Mutating a nanobody against bacterial single-stranded DNA-binding protein

The nanobody covers a patch of bacterial single-stranded DNA-binding protein made of a helix and neighboring strands. The helix mixes charged, polar and aliphatic side chains, while the strands offer methionines and a tyrosine. All structures and binding effects described here are computed, and none has been tested experimentally.

Target sequence: MARSINKAIIIGNLTRDPEMRYTPDGQPVTSFGVATNRNWTSKDGEKKEEAEFHNLVAWGKLAEICSQLLRKGRRVYIEGRLQTKSWEGKDGVQRQRTEIVIEDMVALDPKDSGGEGPAVNQAPKEEEVPVIEVGEEKEADKVKAKASKEKHEEISEDEIPF

Starting nanobody: QVQLVESGGGMVQPGGSLRLSCAASGFTVSDAIMSWVRRAPGKGPEWVSTILGINGGISYADSVKGRFTISRDNAKNTLYLQMNSLKPEDTALYYCTALVIYLSGYGYSYKDYWGQGTQVTVSS

Predicted structure:
């Protein structure tokens, strides 16, 4: 019986195209980045904007689905769990990287996100729909597409407002 | 209805070549993730190769890299596996598979489809 909750939920835009590879055992794995934005007003009344960059990993069928459906700039809803990996680099240095291991993904609007998403077949009525209940958000994307095309989400430790 | 029909299997001597075909109907191969999977006698399924939908990204298992080539012909809606320099350990029942992604109003769903398989036997 679990005594903890490990859940990450984000909505953001892909910072790069998904990269898919197969492990030696043939298990697909896909990785990509997602940027989330935060705005606030500082003590001086100055408007501040910050992007947080997340490393995402999908396994198995979800890895293949993400690689097929997602492209740089596309807006995505993600549910997953945090996982921090540690390893020793070739130089002997211990390294750590925190990733969101994706459990559910919903592409929120792909049309102008760095190109067209992959064409997909029309759904038969018997398919299983992801559990995420996102309402119909048709045609909401046009304003958001411009904001998602930035590729300069660099890390910065900006002033933290209090 | 979705169908995958493999062909081109047979018996061949070591070092020989075969070309497998997988005729698809009920979906467009360029919209699906297409794979070859094989099952040798007494063993579980072994992934061989995958070609992604529209972007066409290709991956191979290490055991076949450099010898096998996956491809598709979108006009014929057909997936291929060219197998060169065949070895006895390539003996298996080869399956064509498709992961077909369907859009629904609120998201997506997917379904795996498998063909019946075509036998490849490599022996002296």

Numbering is sequential along each chain, with no antibody scheme. At the start, binder I33 in CDR1 lies against target E64 and Q68, while binder I101 and Y108 in CDR3 cover target I65 and L69. Binder D112 forms a salt bridge with target K61, and CDR2 reaches target M20 and Y22. Each round mutates the incumbent, the best design so far.

Round 1 tries I58->T/S104->R, and predicted affinity is essentially unchanged. Position 58 in CDR2 has no steady target contact with either side chain. In a shifted pose, R104 in CDR3 newly meets target A123 and binder I54 reaches target R71, to no evident benefit. The starting design remains the incumbent.

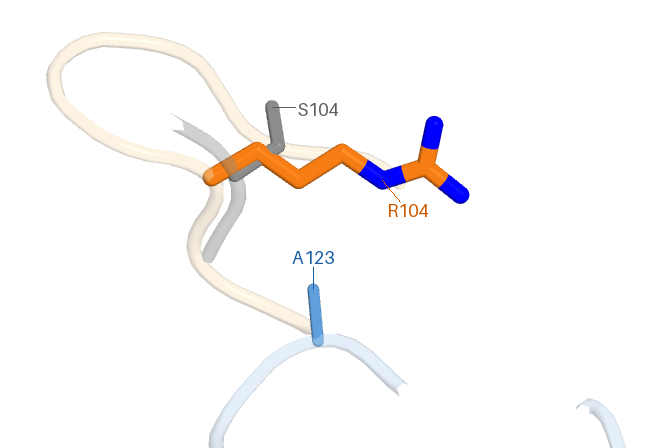
S104->R beside target A123, with the old side chain gray, the new one orange and the target blue. The close-ups each come from a single predicted structure, whose polar contacts are dashed; only those that persist from model to model count as bonds in the text.

Round 2 introduces D31->N/Y108->N/Y110->F, and predicted affinity falls sharply. In the incumbent, D31 makes a backbone hydrogen bond to target Q68, and the two CDR3 tyrosines together cover target K61, I65, L69 and M105. The variant cannot be placed reliably, so its contacts are unknown. Losing the large ring at 108 is one plausible cause.

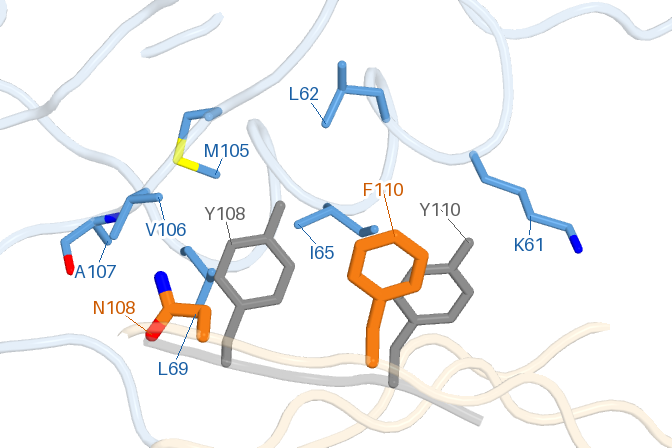
Y108->N/Y110->F with target K61, I65, L69 and M105.

In round 3, I54->N/G57->K/S104->R is favored by the calculation and becomes the incumbent. In CDR2, I54 lies against target P118 and A119, whereas N54, in a shifted pose, hydrogen-bonds to target Q68 and R71. K57 adds a hydrogen bond to the backbone of target M20, where glycine has no steady contact. R104 finds no lasting partner, so the new polar contacts of CDR2 are the likelier explanation, though neither mutation is isolated.

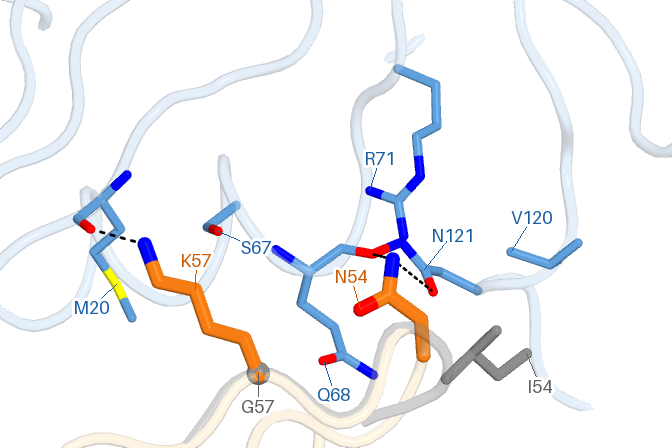
I54->N/G57->K with target M20, Q68 and R71.

Round 4 tests N54->I/Y102->T, and the predicted effect is negative. Isoleucine gives up the asparagine's hydrogen bonds and only grazes target Q68, R71 and K111. Position 102 in CDR3 has no steady contact before or after, which points to the missing amide at 54.

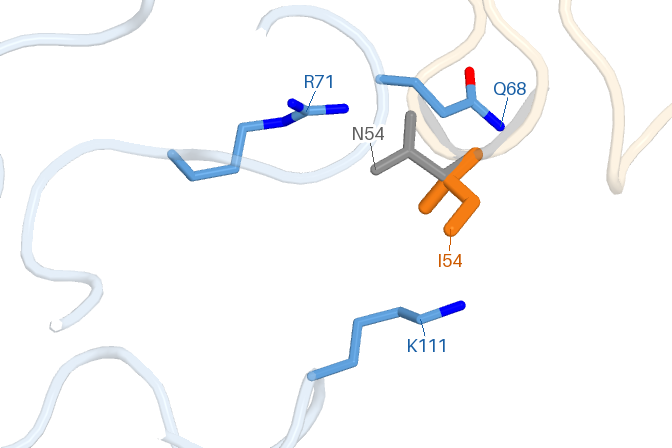
N54->I with target Q68, R71 and K111.

With S59->V/L103->Q in round 5, predicted affinity falls. Valine at 59 in CDR2 rests against target Y22, as serine does. In CDR3, L103 contacts target L69, but glutamine merely brushes it. A polar amide may be a poor partner for that leucine, although a cost from V59 cannot be excluded.

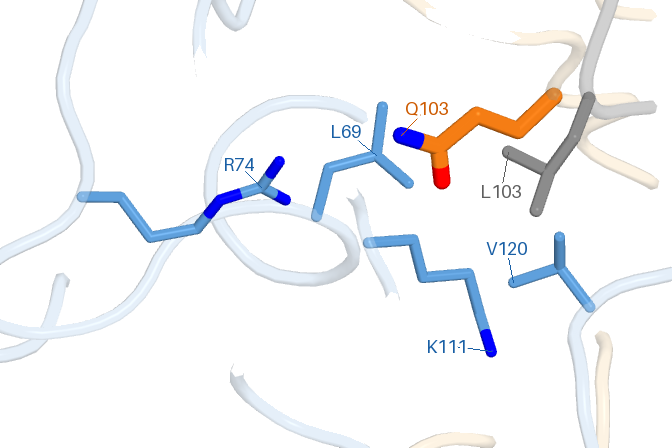
L103->Q with target L69, K111 and V120.

Round 6 brings I33->W/Y102->I/G107->Y, which the calculation strongly disfavors. In the incumbent, I33 fits against target E64 and Q68, Y102 has no steady partner, and G107 in CDR3 lightly touches target V106. No dependable pose emerges for the variant. Bulky rings at 33 or 107 may crowd the interface, but that remains a guess.

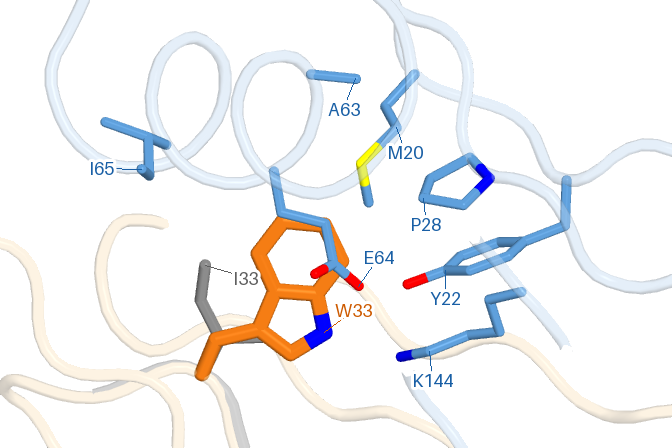
I33->W overlaid on the incumbent's pose, with target M20, Y22, E64 and I65.

Round 7 makes L52->K/G53->I in CDR2, with a strongly negative predicted effect. Beforehand, L52 contacts target M20 and the G53 backbone hydrogen-bonds to target Q68. The variant's placement is too uncertain to interpret. A charge beside the methionine could be costly, as could a branched side chain where the loop may need glycine's flexibility.

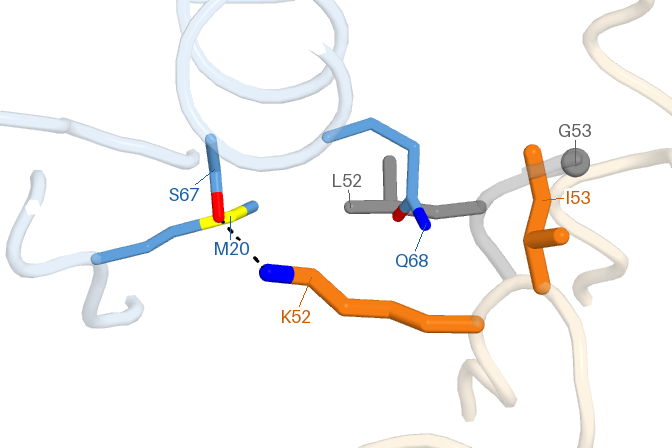
L52->K/G53->I with target M20, S67 and Q68.

For N54->I/Y102->R in round 8, predicted affinity falls. I54 still lies against target Q68, but the hydrogen bonds to Q68 and R71 are gone, and binder position 102 again has no steady contact. Similar results with two different residues at 102 strengthen the case for asparagine at 54.

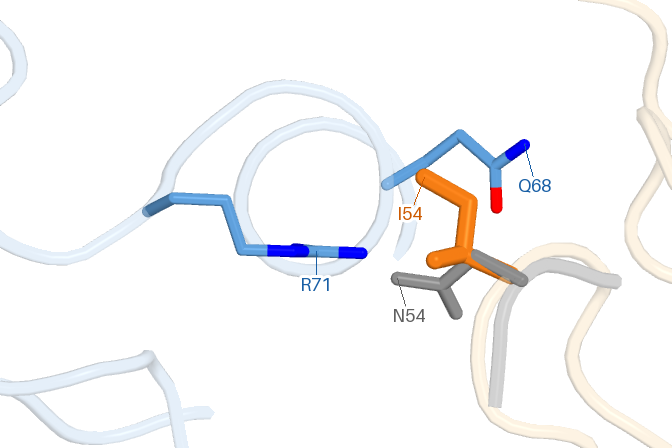
N54->I with target Q68 and R71.

Round 9 tries L52->V/I58->M, and predicted affinity rises, making this the incumbent. The shorter valine loosens the contact with target M20 and only skims S67 and Q68, while M58, like isoleucine, has no steady partner. The pose shifts, and binder S30 gains a backbone hydrogen bond to target Q68. The nanobody may settle better on the helix, but the mutated residues' own contacts do not explain the gain.

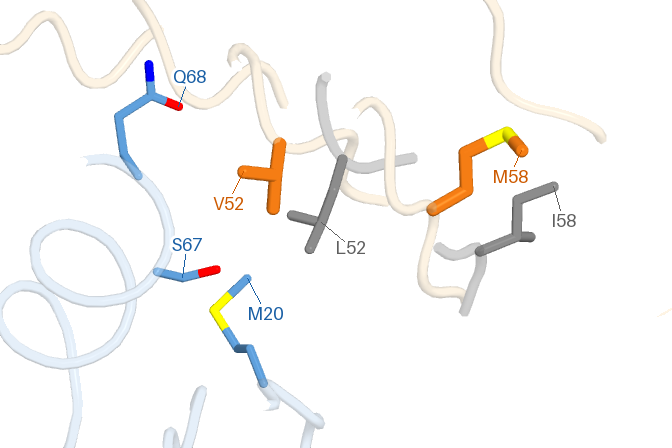
L52->V/I58->M with target M20, S67 and Q68.

In round 10, S30->R/S59->I has a positive predicted effect, and both mutations carry forward. R30 in CDR1 keeps the backbone hydrogen bond to target Q68. I59 spans target M20 and Y22, where serine reaches only Y22, and binder L99 picks up target K61 as the pose adjusts. Wider hydrophobic coverage of the strand is a reasonable explanation, since the valine of round 5 also reaches only Y22, but R30 may contribute.

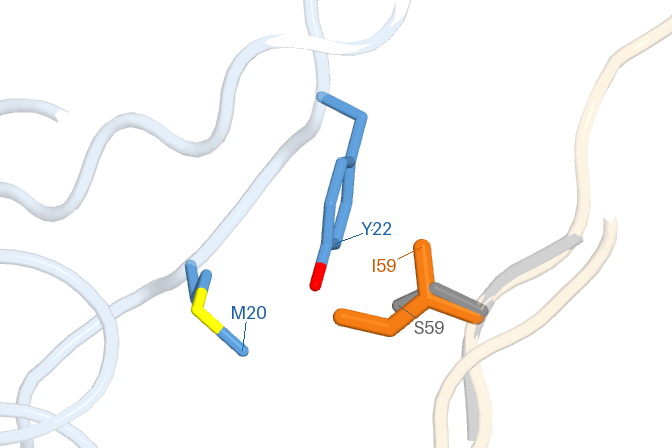
S59->I with target M20 and Y22.

Round 11 tests D31->S/G107->S, and the predicted effect is neutral. D31 in CDR1 only grazes target Q68, whereas S31 meets target A119 and V120 and hydrogen-bonds to N121. Binder position 107 stays without a steady partner, while its neighbor Y106 reaches target L108. The added contacts bring no net advantage, and the incumbent stays.

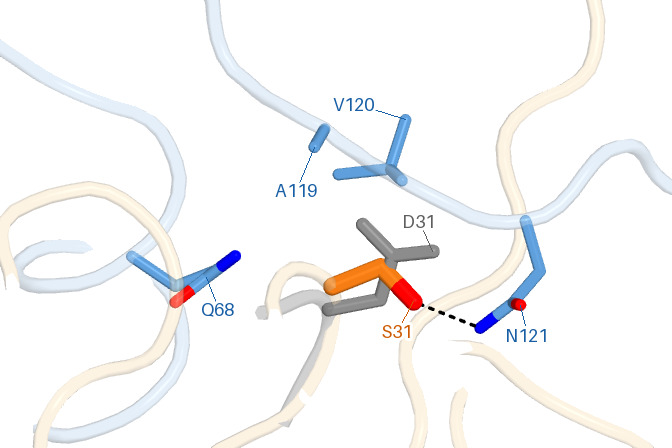
D31->S with target Q68, A119, V120 and N121.

Round 12 combines D31->S/I33->T, and predicted affinity falls steeply. Threonine trades the isoleucine's packing against target E64 and Q68 for hydrogen bonds to Q68, which the S31 backbone also engages. However, binder R30, G53 and N54 lose their backbone bonds to that glutamine, and binder D112 moves near the like charge of target E64. Because S31 is tolerated in round 11, I33->T is the likelier cause.

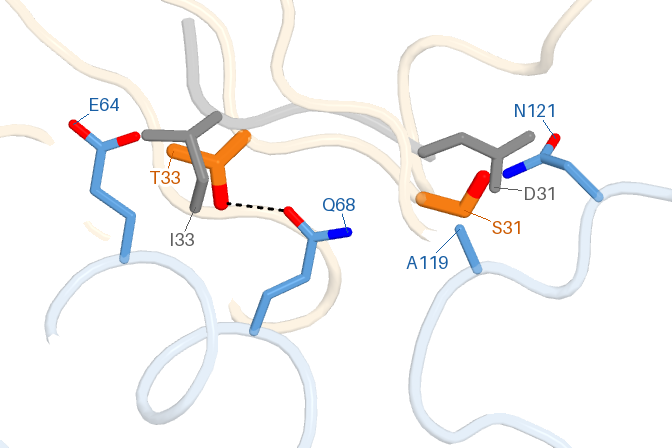
D31->S/I33->T with target E64, Q68, A119 and N121.

I33->H/Y108->M, in round 13, is heavily disfavored by the calculation. H33 touches target M20 and hydrogen-bonds to E64 but gives up the packing against Q68. M108 keeps target I65 and loses L69. The backbone bond from binder R30 to target Q68 also gives way to one from binder D31. Both mutations reduce coverage of the helix, so either could be responsible.

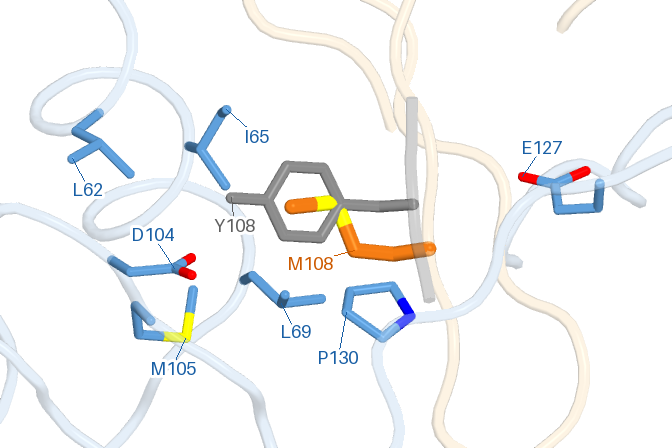
Y108->M with target L62, I65, L69 and M105.

Round 14 introduces Y110->H/Y113->H in CDR3, and predicted affinity holds about level. H110 retains target I65 while losing the tyrosine's contacts with target K61 and E154, which suggests that those are dispensable. Binder position 113 has no steady contact either way. The incumbent is retained.

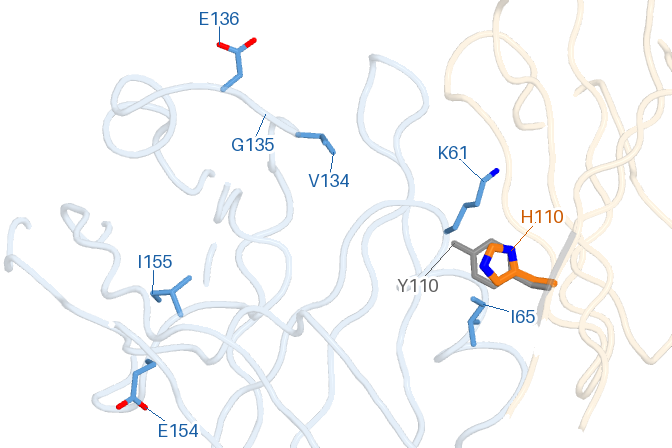
Y110->H with target K61, I65 and E154.

In round 15, V52->A/G107->R/Y108->R has a large negative predicted effect. A52 remains marginal to the interface, and R107 finds no steady partner. R108 keeps target I65, forms a salt bridge with target D104 and hydrogen-bonds to the M105 backbone, but loses L69. Binder R30 and N54 also lose their backbone bonds to target Q68. The new ion pair apparently cannot offset these losses.

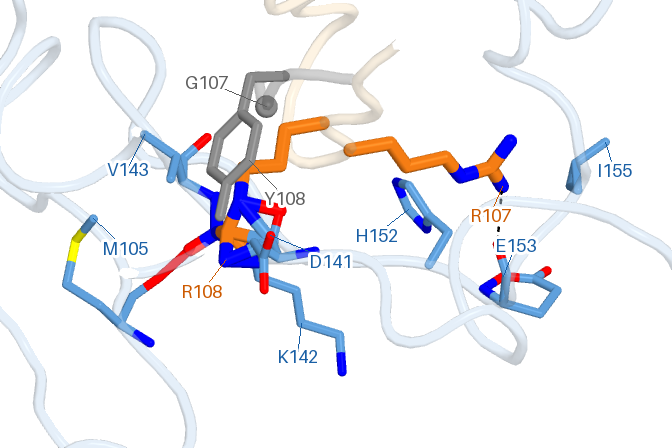
G107->R/Y108->R with target M105, D141, E153 and I155.

Round 16 makes N54->L/I59->S, and predicted affinity falls markedly. L54 preserves its backbone hydrogen bond to target Q68 but lacks the asparagine's packing and its bond to the Q68 backbone. S59 keeps target Y22 and loses M20. CDR2 seems to weaken its hold on helix and strand together.

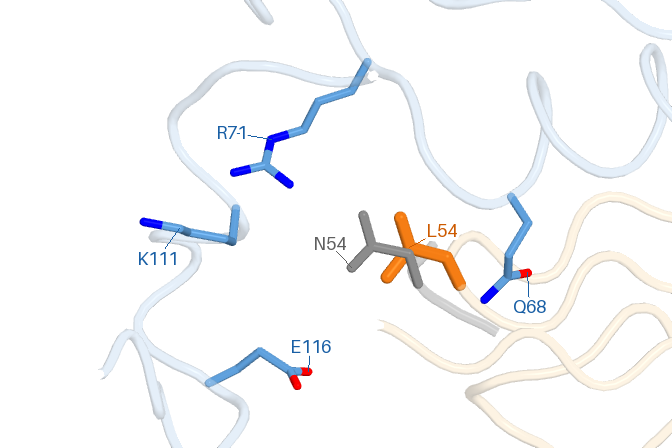
N54->L with target Q68, R71, K111 and E116.

The best design overall is the incumbent from round 10, carrying S30->R/L52->V/I54->N/G57->K/I58->M/S59->I/S104->R. The calculation favors it by a wide margin over the start and models its interface with confidence.

Final nanobody: QVQLVESGGGMVQPGGSLRLSCAASGFTVRDAIMSWVRRAPGKGPEWVSTIVGNNGKMIYADSVKGRFTISRDNAKNTLYLQMNSLKPEDTALYYCTALVIYLRGYGYSYKDYWGQGTQVTVSS

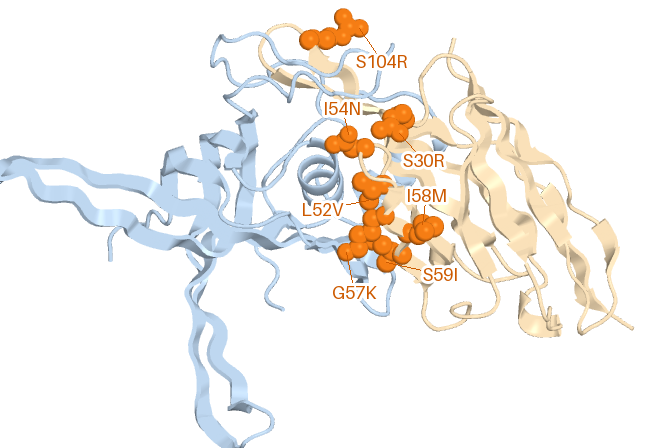
The final complex, with the target pale blue, the binder pale orange and side chains that differ from the start as orange spheres.

The predictions favor a binder that surrounds target Q68 with hydrogen bonds and covers the hydrophobic surface beside it. The backbones of binder residues 30, 53 and 54 supply those bonds, and asparagine at 54 adds a side-chain bond that isoleucine and leucine cannot. Aliphatic I33 sits against target E64 and Q68, while binder I101, L103 and aromatic Y108 cover the target's I65 and L69 patch. Hydrophobic I59 bridges target M20 and Y22, supported at Y22 by binder W47 and T50, and binder D112 pairs with target K61. The roles of W47, T50, I101 and D112 rest on modeled contacts alone.

The calculation disfavors variants that replace binder I33 or Y108, remove the amide at 54, put glutamine at 103, or bring charge and bulk to 52 and 53, although each such change comes with other mutations. Binder positions 31, 110 and 113 appear more tolerant. An extra hydrogen bond or salt bridge brings no predicted gain when it comes at the expense of helix packing and the backbone bonds around target Q68.